# Nanobody designs against a bacterial YgiT-type zinc finger domain-containing protein

Target sequence: MESCHICGSDKFTEELVNETFEIEGKLILVEGIPAKVCSRCGEITFSSETAENIRLMLNSNQKSQRKIEIDVFAFSA

Starting nanobody, numbered sequentially along the chain: QVQLVESGGGSVQAGGSLRLSCAASGNTNRIRVLGWFRQAPGKEREGVAALVTSDGSTYYADSVKGRFTVSLDNAKNTVYLQMNSLKPEDTALYYCAASLIEPINPSLIFGFYDYWGQGTQVTVSA

Predicted complex (target, then binder):
Amino acid sequence: MESCHICGSDKFTEELVNETFEIEGKLILVEGIPAKVCSRCGEITFSSETAENIRLMLNSNQKSQRKIEIDVFAFSA
Amino acid sequence: QVQLVESGGGSVQAGGSLRLSCAASGNTNRIRVLGWFRQAPGKEREGVAALVTSDGSTYYADSVKGRFTVSLDNAKNTVYLQMNSLKPEDTALYYCAASLIEPINPSLIFGFYDYWGQGTQVTVSA
């Protein structure tokens, strides 16, 4: 029986999640990642296979499906 | 290619301190996260501490917070793990790891490491 390593709950859901990574100075969004999500605290866990697939995707020259723009503001008073 | 070599392991009595070192060589300018992991006999490898190279942010497993400190010497490409108030439960093979990938969600900080050292043994006797 597995429990959440953050809060101790044994209640999980399987969900598709979106996560953002930085690699080589670029922000990359990966959508639809299979994940186990703690129902109590929301902690996200990926299987070893899923994590490896993300690593391989992000280290490849694979072209993205689409691009999005993100505004960047400098904080000023 | 990045190569990581750990040192500083050994035996110490409970309550003692050790400082682990991890020298990084090769194409180190692309490293985004440096981490320390450990594996005790019969257990899965677990994340212990991590440092993000761009801003120096640090993250710790709850079991080591307040006792362990991760730090980076950029000039030497060496990451350290200062381990204080050691307990027998800290006995494990300790690994240095490096990632080219920084997850923006910090709860994933221990999940995406590309390069691994061979490990250095830490033994804490009661």

All structures and binding effects described here were predicted by computation, and none was measured.

## The acidic edge and the hydrophobic face

The first design combined Arg30→Ser and Arg32→Thr in the nanobody's CDR1 with Glu102→Asp and Pro103→Met in CDR3. It ranked far below the starting sequence, which remained the incumbent. Arg30 and Arg32 had formed salt bridges with target Glu24 and Glu22, while Pro103 had rested against target Phe21. The new complex could not be modelled reliably. Losing both positive charges beside an acidic edge was a plausible cause, though not an isolated one.

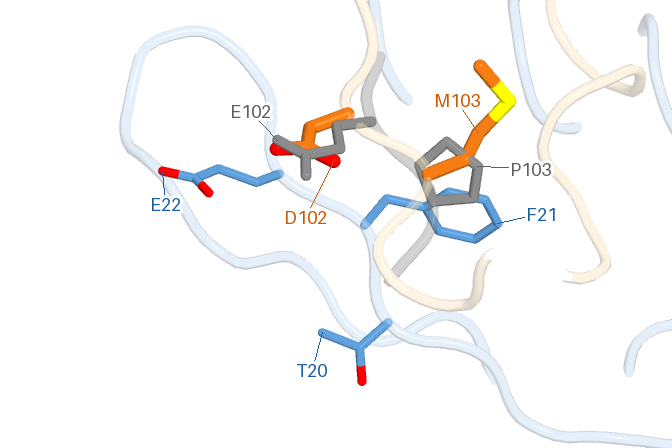
Glu102→Asp and Pro103→Met near target Thr20, Phe21 and Glu22, with old side chains gray, new ones orange and target residues blue. Each close-up shows one of several predicted models, with close polar atoms joined by dashes; the text follows the consensus of the predictions, so the two can differ.

Leu108→Phe with Asp114→Ser, both in CDR3, was strongly disfavored by the calculation. Leu108 had lain against target Glu19 and Phe46, and Asp114 had made a salt bridge with target Arg55 and a hydrogen bond to target Asn59. No dependable binding mode emerged. Serine could not supply the charge, and phenylalanine may have been too bulky.

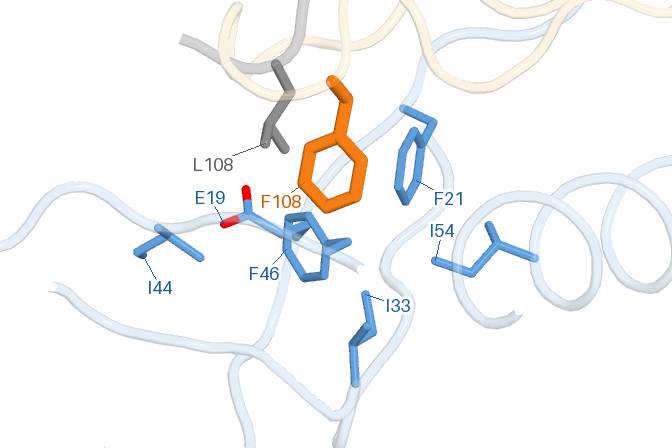
Leu108→Phe among target Glu19, Phe21, Ile44 and Phe46.

Arg32→Glu and Asp114→Leu gave a design less likely to bind, by the model. Glu32 hydrogen-bonded to the backbone of target Glu24 but lost the salt bridge to target Glu22, and Leu114 made no lasting contact. Giving up charge pairs on both sides of the interface probably outweighed the new bond.

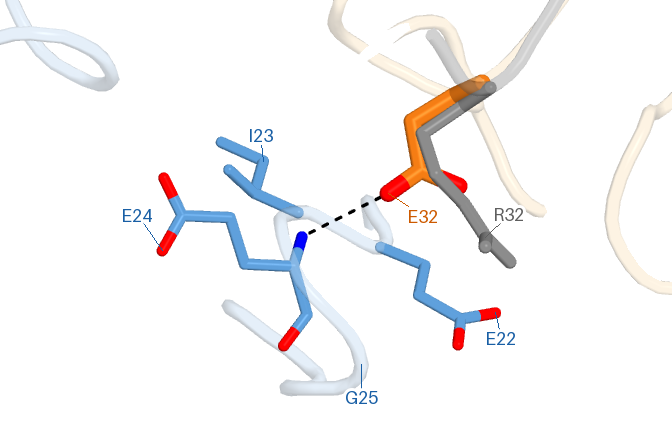
Arg32→Glu beside target Glu22, Ile23, Glu24 and Gly25.

A design carrying Arg32→Tyr, Ile101→Phe, Glu102→His and Ile104→Leu ranked lower than the incumbent. Ile101 had nestled among target Phe21, Ile23, Arg55 and Leu58, and Ile104 against target Thr20, Phe21 and Leu27. The new placement was uncertain, so crowding at 101 and the loss of Arg32's charge remained only candidate explanations.

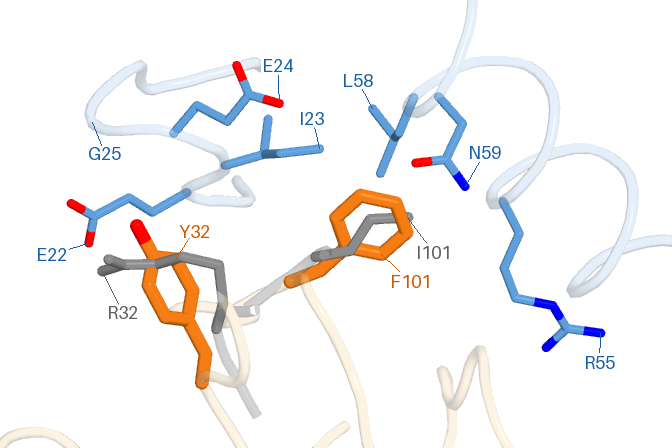
Ile101→Phe and Arg32→Tyr near target Glu22, Ile23, Glu24, Arg55 and Leu58.

With Glu102→Asp and Phe112→Trp, the nanobody was much less likely to bind, by the model. Phe112 had covered target Phe21, Phe46, Ala51, Ile54 and Arg55. The model could not settle on a complex. The larger indole may have overfilled this site, while aspartate kept a negative charge at a position close to target Glu22.

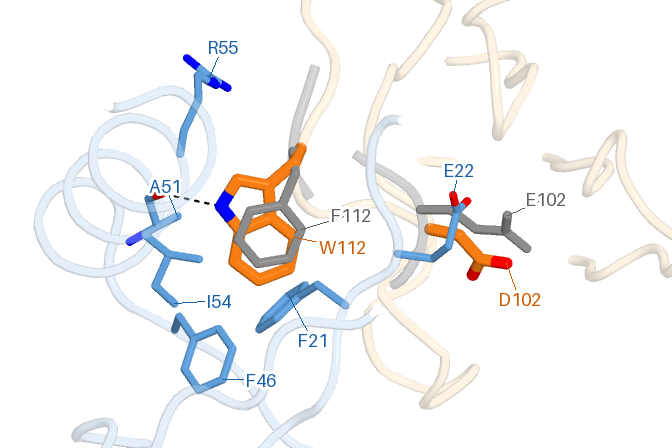
Phe112→Trp and Glu102→Asp with target Phe21, Glu22, Phe46, Ala51, Ile54 and Arg55.

## The target strand around Thr20 and Glu22

The calculation favored Glu102→Arg with Ile104→Leu, and this design became the incumbent. Both positions kept their backbone hydrogen bonds, 102 to target Glu22 and 104 to target Thr20. Arg102 turned a like-charge encounter with that glutamate into a salt bridge, whereas Leu104 touched the same residues as isoleucine had. The charge reversal was therefore the likelier source of the gain, although it was not tried alone.

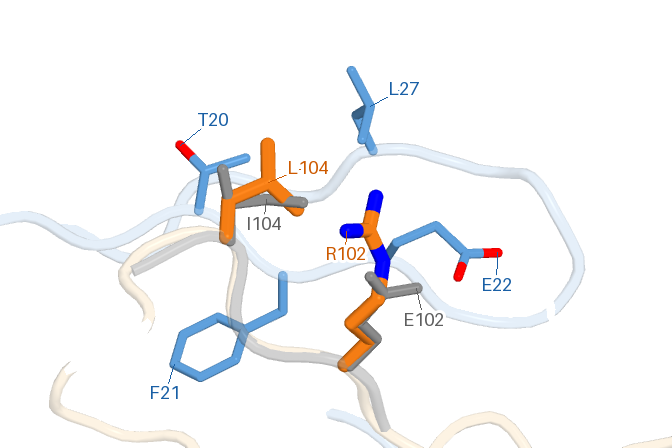
Ile104→Leu and Glu102→Arg along target Thr20, Phe21, Glu22 and Leu27.

Leu108→Trp and Asp114→Trp, made on that new incumbent, ranked far lower. No trustworthy complex was predicted. Tryptophan may have been too large for leucine's place by target Glu19 and Phe46, and at 114 it removed the negative charge that had paired with target Arg55.

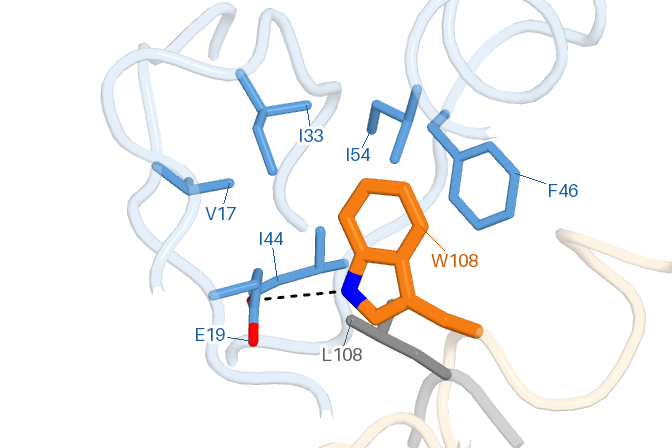
Leu108→Trp among target Val17, Glu19, Ile44, Phe46 and Ile54.

Arg102→Ser with Leu104→Asp was also heavily disfavored. The nanobody's position became uncertain. Serine gave up the salt bridge to target Glu22, and aspartate put a charge where leucine had met target Phe21 and Leu27. Both could in principle keep the backbone hydrogen bonds, which suggested that side-chain chemistry also mattered along this strand.

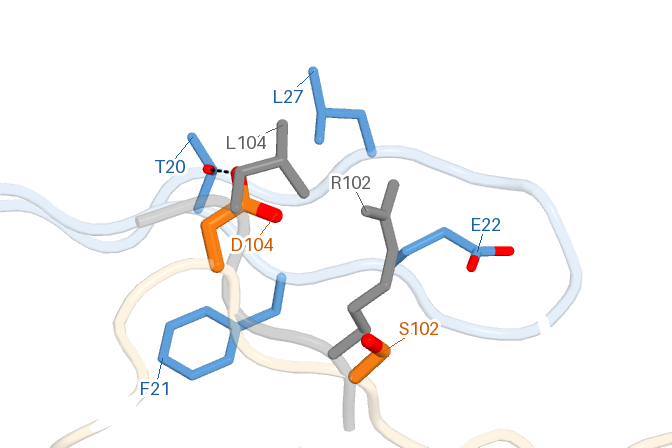
Leu104→Asp and Arg102→Ser beside target Thr20, Phe21, Glu22 and Leu27.

## The target helix and neighboring residues

Leu100→Phe with Phe112→Ala ranked higher and took over as the incumbent. Phe100, like the leucine before it, only grazed target Glu22 and Ile23. Ala112 touched target Ala51 and Arg55 but gave up the ring's contacts with target Phe21, Phe46 and Ile54, while the nanobody's Asp114 settled against target Arg55. These contacts did not readily explain the gain, but they showed that the modelled interface could hold without a ring at 112.

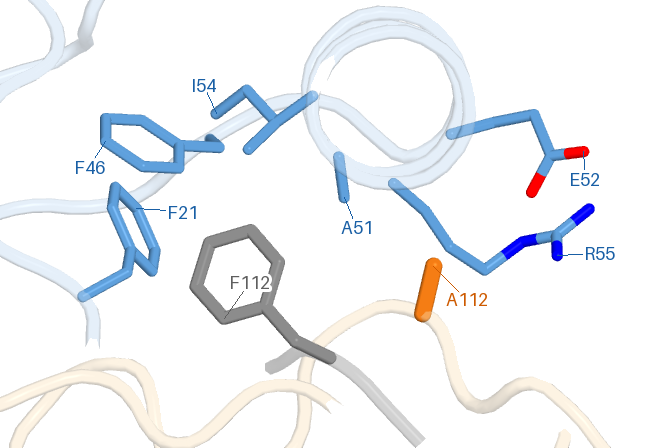
Phe112→Ala facing target Phe21, Phe46, Ala51, Ile54 and Arg55.

Ile101→Val, Ser107→Asn, Leu108→Tyr and Gly111→Leu together made binding much less likely, by the model. Ser107 had hydrogen-bonded to target Glu43, and Gly111 had made no persistent contact. Valine may have underfilled the site by target Ile23 and Leu58, and tyrosine may have crowded target Phe46. Without a reliable structure, no single substitution could be blamed.

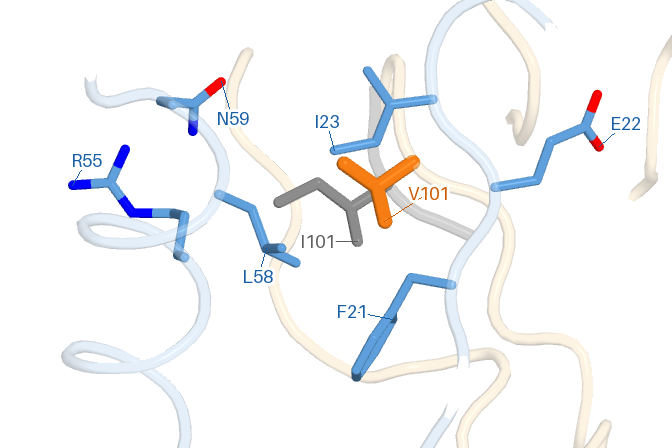
Ile101→Val among target Phe21, Ile23, Arg55 and Leu58.

The combination of Pro103→Val, Leu104→Arg, Tyr113→Gly and Asp114→Gln fell far down the ranking. It yielded no convincing complex. Arginine brought charge to the nonpolar contact with target Phe21 and Leu27, and glutamine could not form a salt bridge with target Arg55. Tyr113 had only brushed that arginine, but replacing it with glycine and removing the proline may have loosened CDR3.

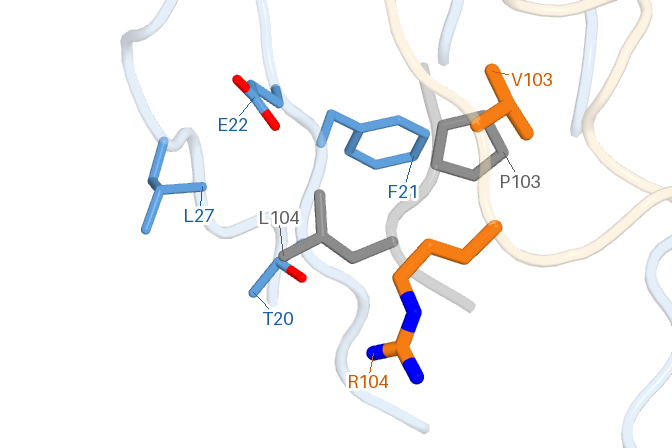
Leu104→Arg and Pro103→Val near target Thr20, Phe21, Glu22 and Leu27.

Reverting two positions, Phe100→Leu and Leu104→Ile, left the ranking essentially unchanged, and the incumbent stayed. Leu100 remained peripheral, and Ile104 kept the backbone bond to target Thr20 and the same nonpolar neighbors. The nanobody's Asn105 stopped resting against target Glu19. Unless opposing effects cancelled, both positions accepted either residue, which pointed to Arg102 and Ala112 as the sources of the earlier gains.

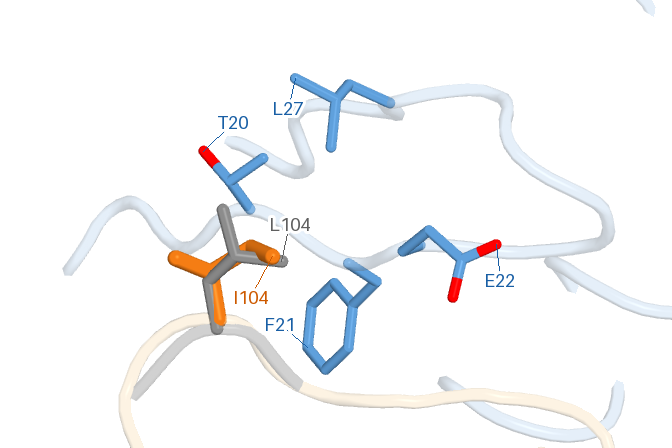
Leu104→Ile against target Thr20, Phe21, Glu22 and Leu27.

## The surface around Glu43 and Phe46

Ser107→Phe with Asp114→Tyr was strongly disfavored. Phe107 traded the hydrogen bond to target Glu43 for contact with target Gly42 and Glu43 and a backbone bond to target Ile44. Tyr114 found no stable partner, and Arg102 lost its salt bridge to target Glu22. In the nanobody's framework, Asp62 met target Ile6, and Glu44 approached the like-charged target Glu2. The nanobody appeared to have shifted at the expense of its charge pairs.

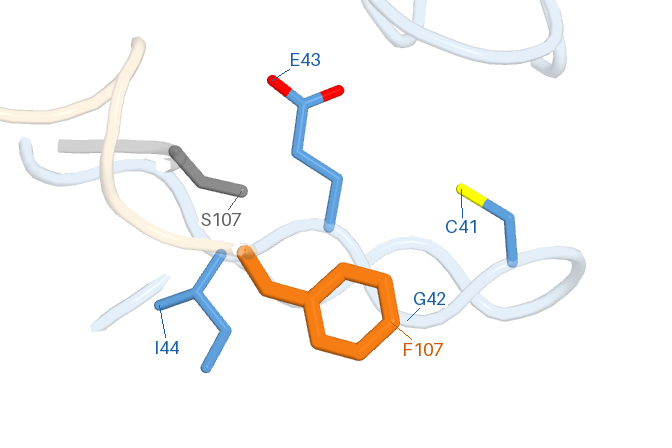
Ser107→Phe beside target Cys41, Gly42, Glu43 and Ile44.

Ile101→Trp and Leu108→Lys produced a design that ranked far below the incumbent. The model could not place it with confidence. Tryptophan was probably too large for the space between target Phe21, Ile23 and Leu58. Lysine might have paired with target Glu19, but its charge was a poor match for target Phe46.

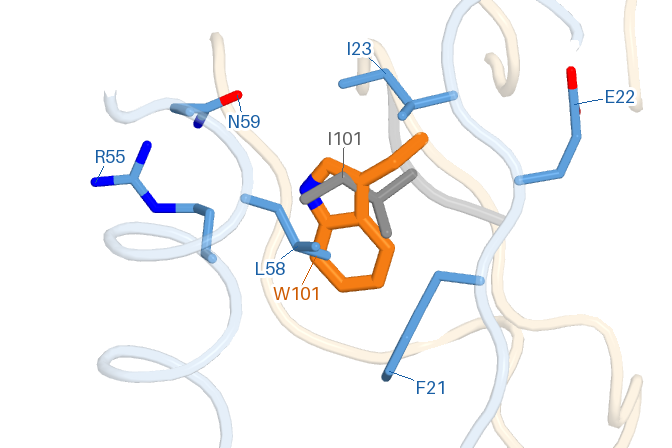
Ile101→Trp among target Phe21, Ile23, Arg55 and Leu58.

By the model, Ser107→Lys with Leu108→Ile was far less likely to bind. Lys107 hydrogen-bonded to the backbone of target Cys41 and touched target Gly42, rather than pairing with target Glu43. Ile108 kept leucine's neighbors and added target Phe21 and Ile44. The nanobody's framework Glu46 and Asp62 reached target His5 and Ile6, but Arg32 and Arg102 no longer lay against target Glu22, nor Ala112 against target Arg55. Again, new contacts seemed to come with a shift that disturbed the existing interface.

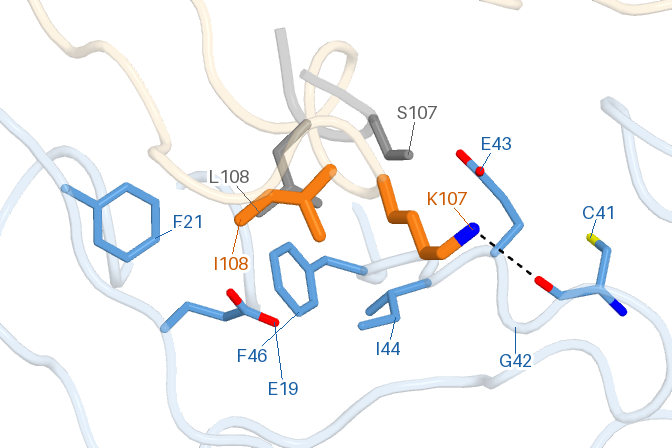
Leu108→Ile and Ser107→Lys near target Glu19, Phe21, Cys41, Glu43, Ile44 and Phe46.

Phe100→Leu, Leu104→Ile, Gly111→Leu and Ala112→Phe were together favored by the calculation, giving a new incumbent. Leu111 reached target Phe46 and Ala51, where glycine had offered no side chain, and Phe112 regained target Phe21 and Ile54. Ser107 lost its hydrogen bond to target Glu43, and Asn105 no longer leaned on target Glu19. Because the substitutions at 100 and 104 had been neutral as a pair, the gain probably came from 111 and 112 sharing the hydrophobic patch, though their contributions were not separated.

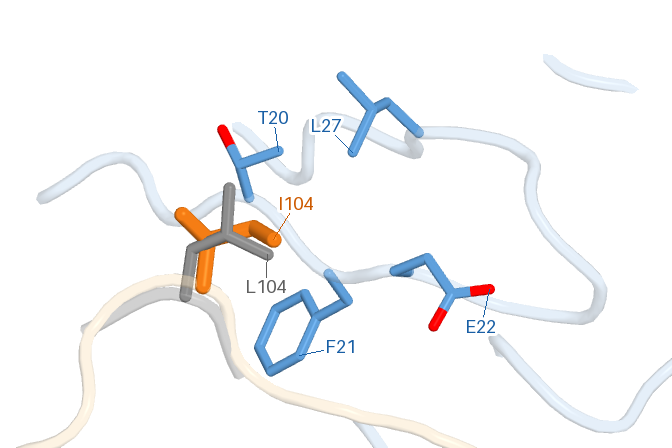
Leu104→Ile alongside target Thr20, Phe21, Glu22 and Leu27.

## The whole interface

That design was the best overall, ranking far above the start with a confidently predicted interface. Its only net substitutions were Glu102→Arg and Gly111→Leu.

Final nanobody sequence: QVQLVESGGGSVQAGGSLRLSCAASGNTNRIRVLGWFRQAPGKEREGVAALVTSDGSTYYADSVKGRFTVSLDNAKNTVYLQMNSLKPEDTALYYCAASLIRPINPSLIFLFYDYWGQGTQVTVSA

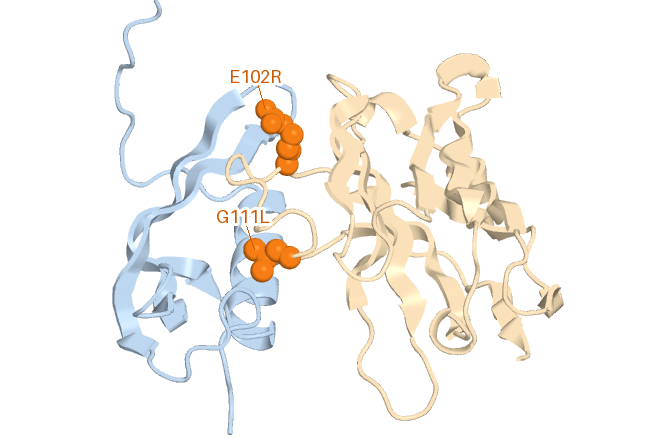
The final complex, with the target pale blue, the nanobody pale orange and side chains that differ from the start as orange spheres.

The predictions favored a CDR3 that paired its backbone with target Thr20 and Glu22 through positions 104 and 102, with complementary charges on either side. Arginines at binder positions 30, 32 and 102 met target Glu24 and Glu22, and Asp114 met target Arg55 and Asn59. Every design that replaced Arg32 or Asp114 ranked lower, although each carried other substitutions too. Asn105 supplied a hydrogen bond to target Glu19.

Between the charges, the calculation favored closely fitting nonpolar side chains: Ile101 by target Ile23 and Leu58, Pro103 on target Phe21, isoleucine or leucine at 104 by target Leu27, and Leu108 and Leu111 on target Phe46. Position 112 accepted alanine, but the best design paired phenylalanine there with Leu111. Position 100 tolerated leucine or phenylalanine.

The predictions argued against an acid at 102, charges at 104 or 108, aromatic rings at 101 or 108, tryptophan at 112 and side chains larger than serine at 107, all judged from combined substitutions. They favored extending hydrophobic coverage around target Phe46 and Ala51 while keeping the strand pairing and salt bridges in place.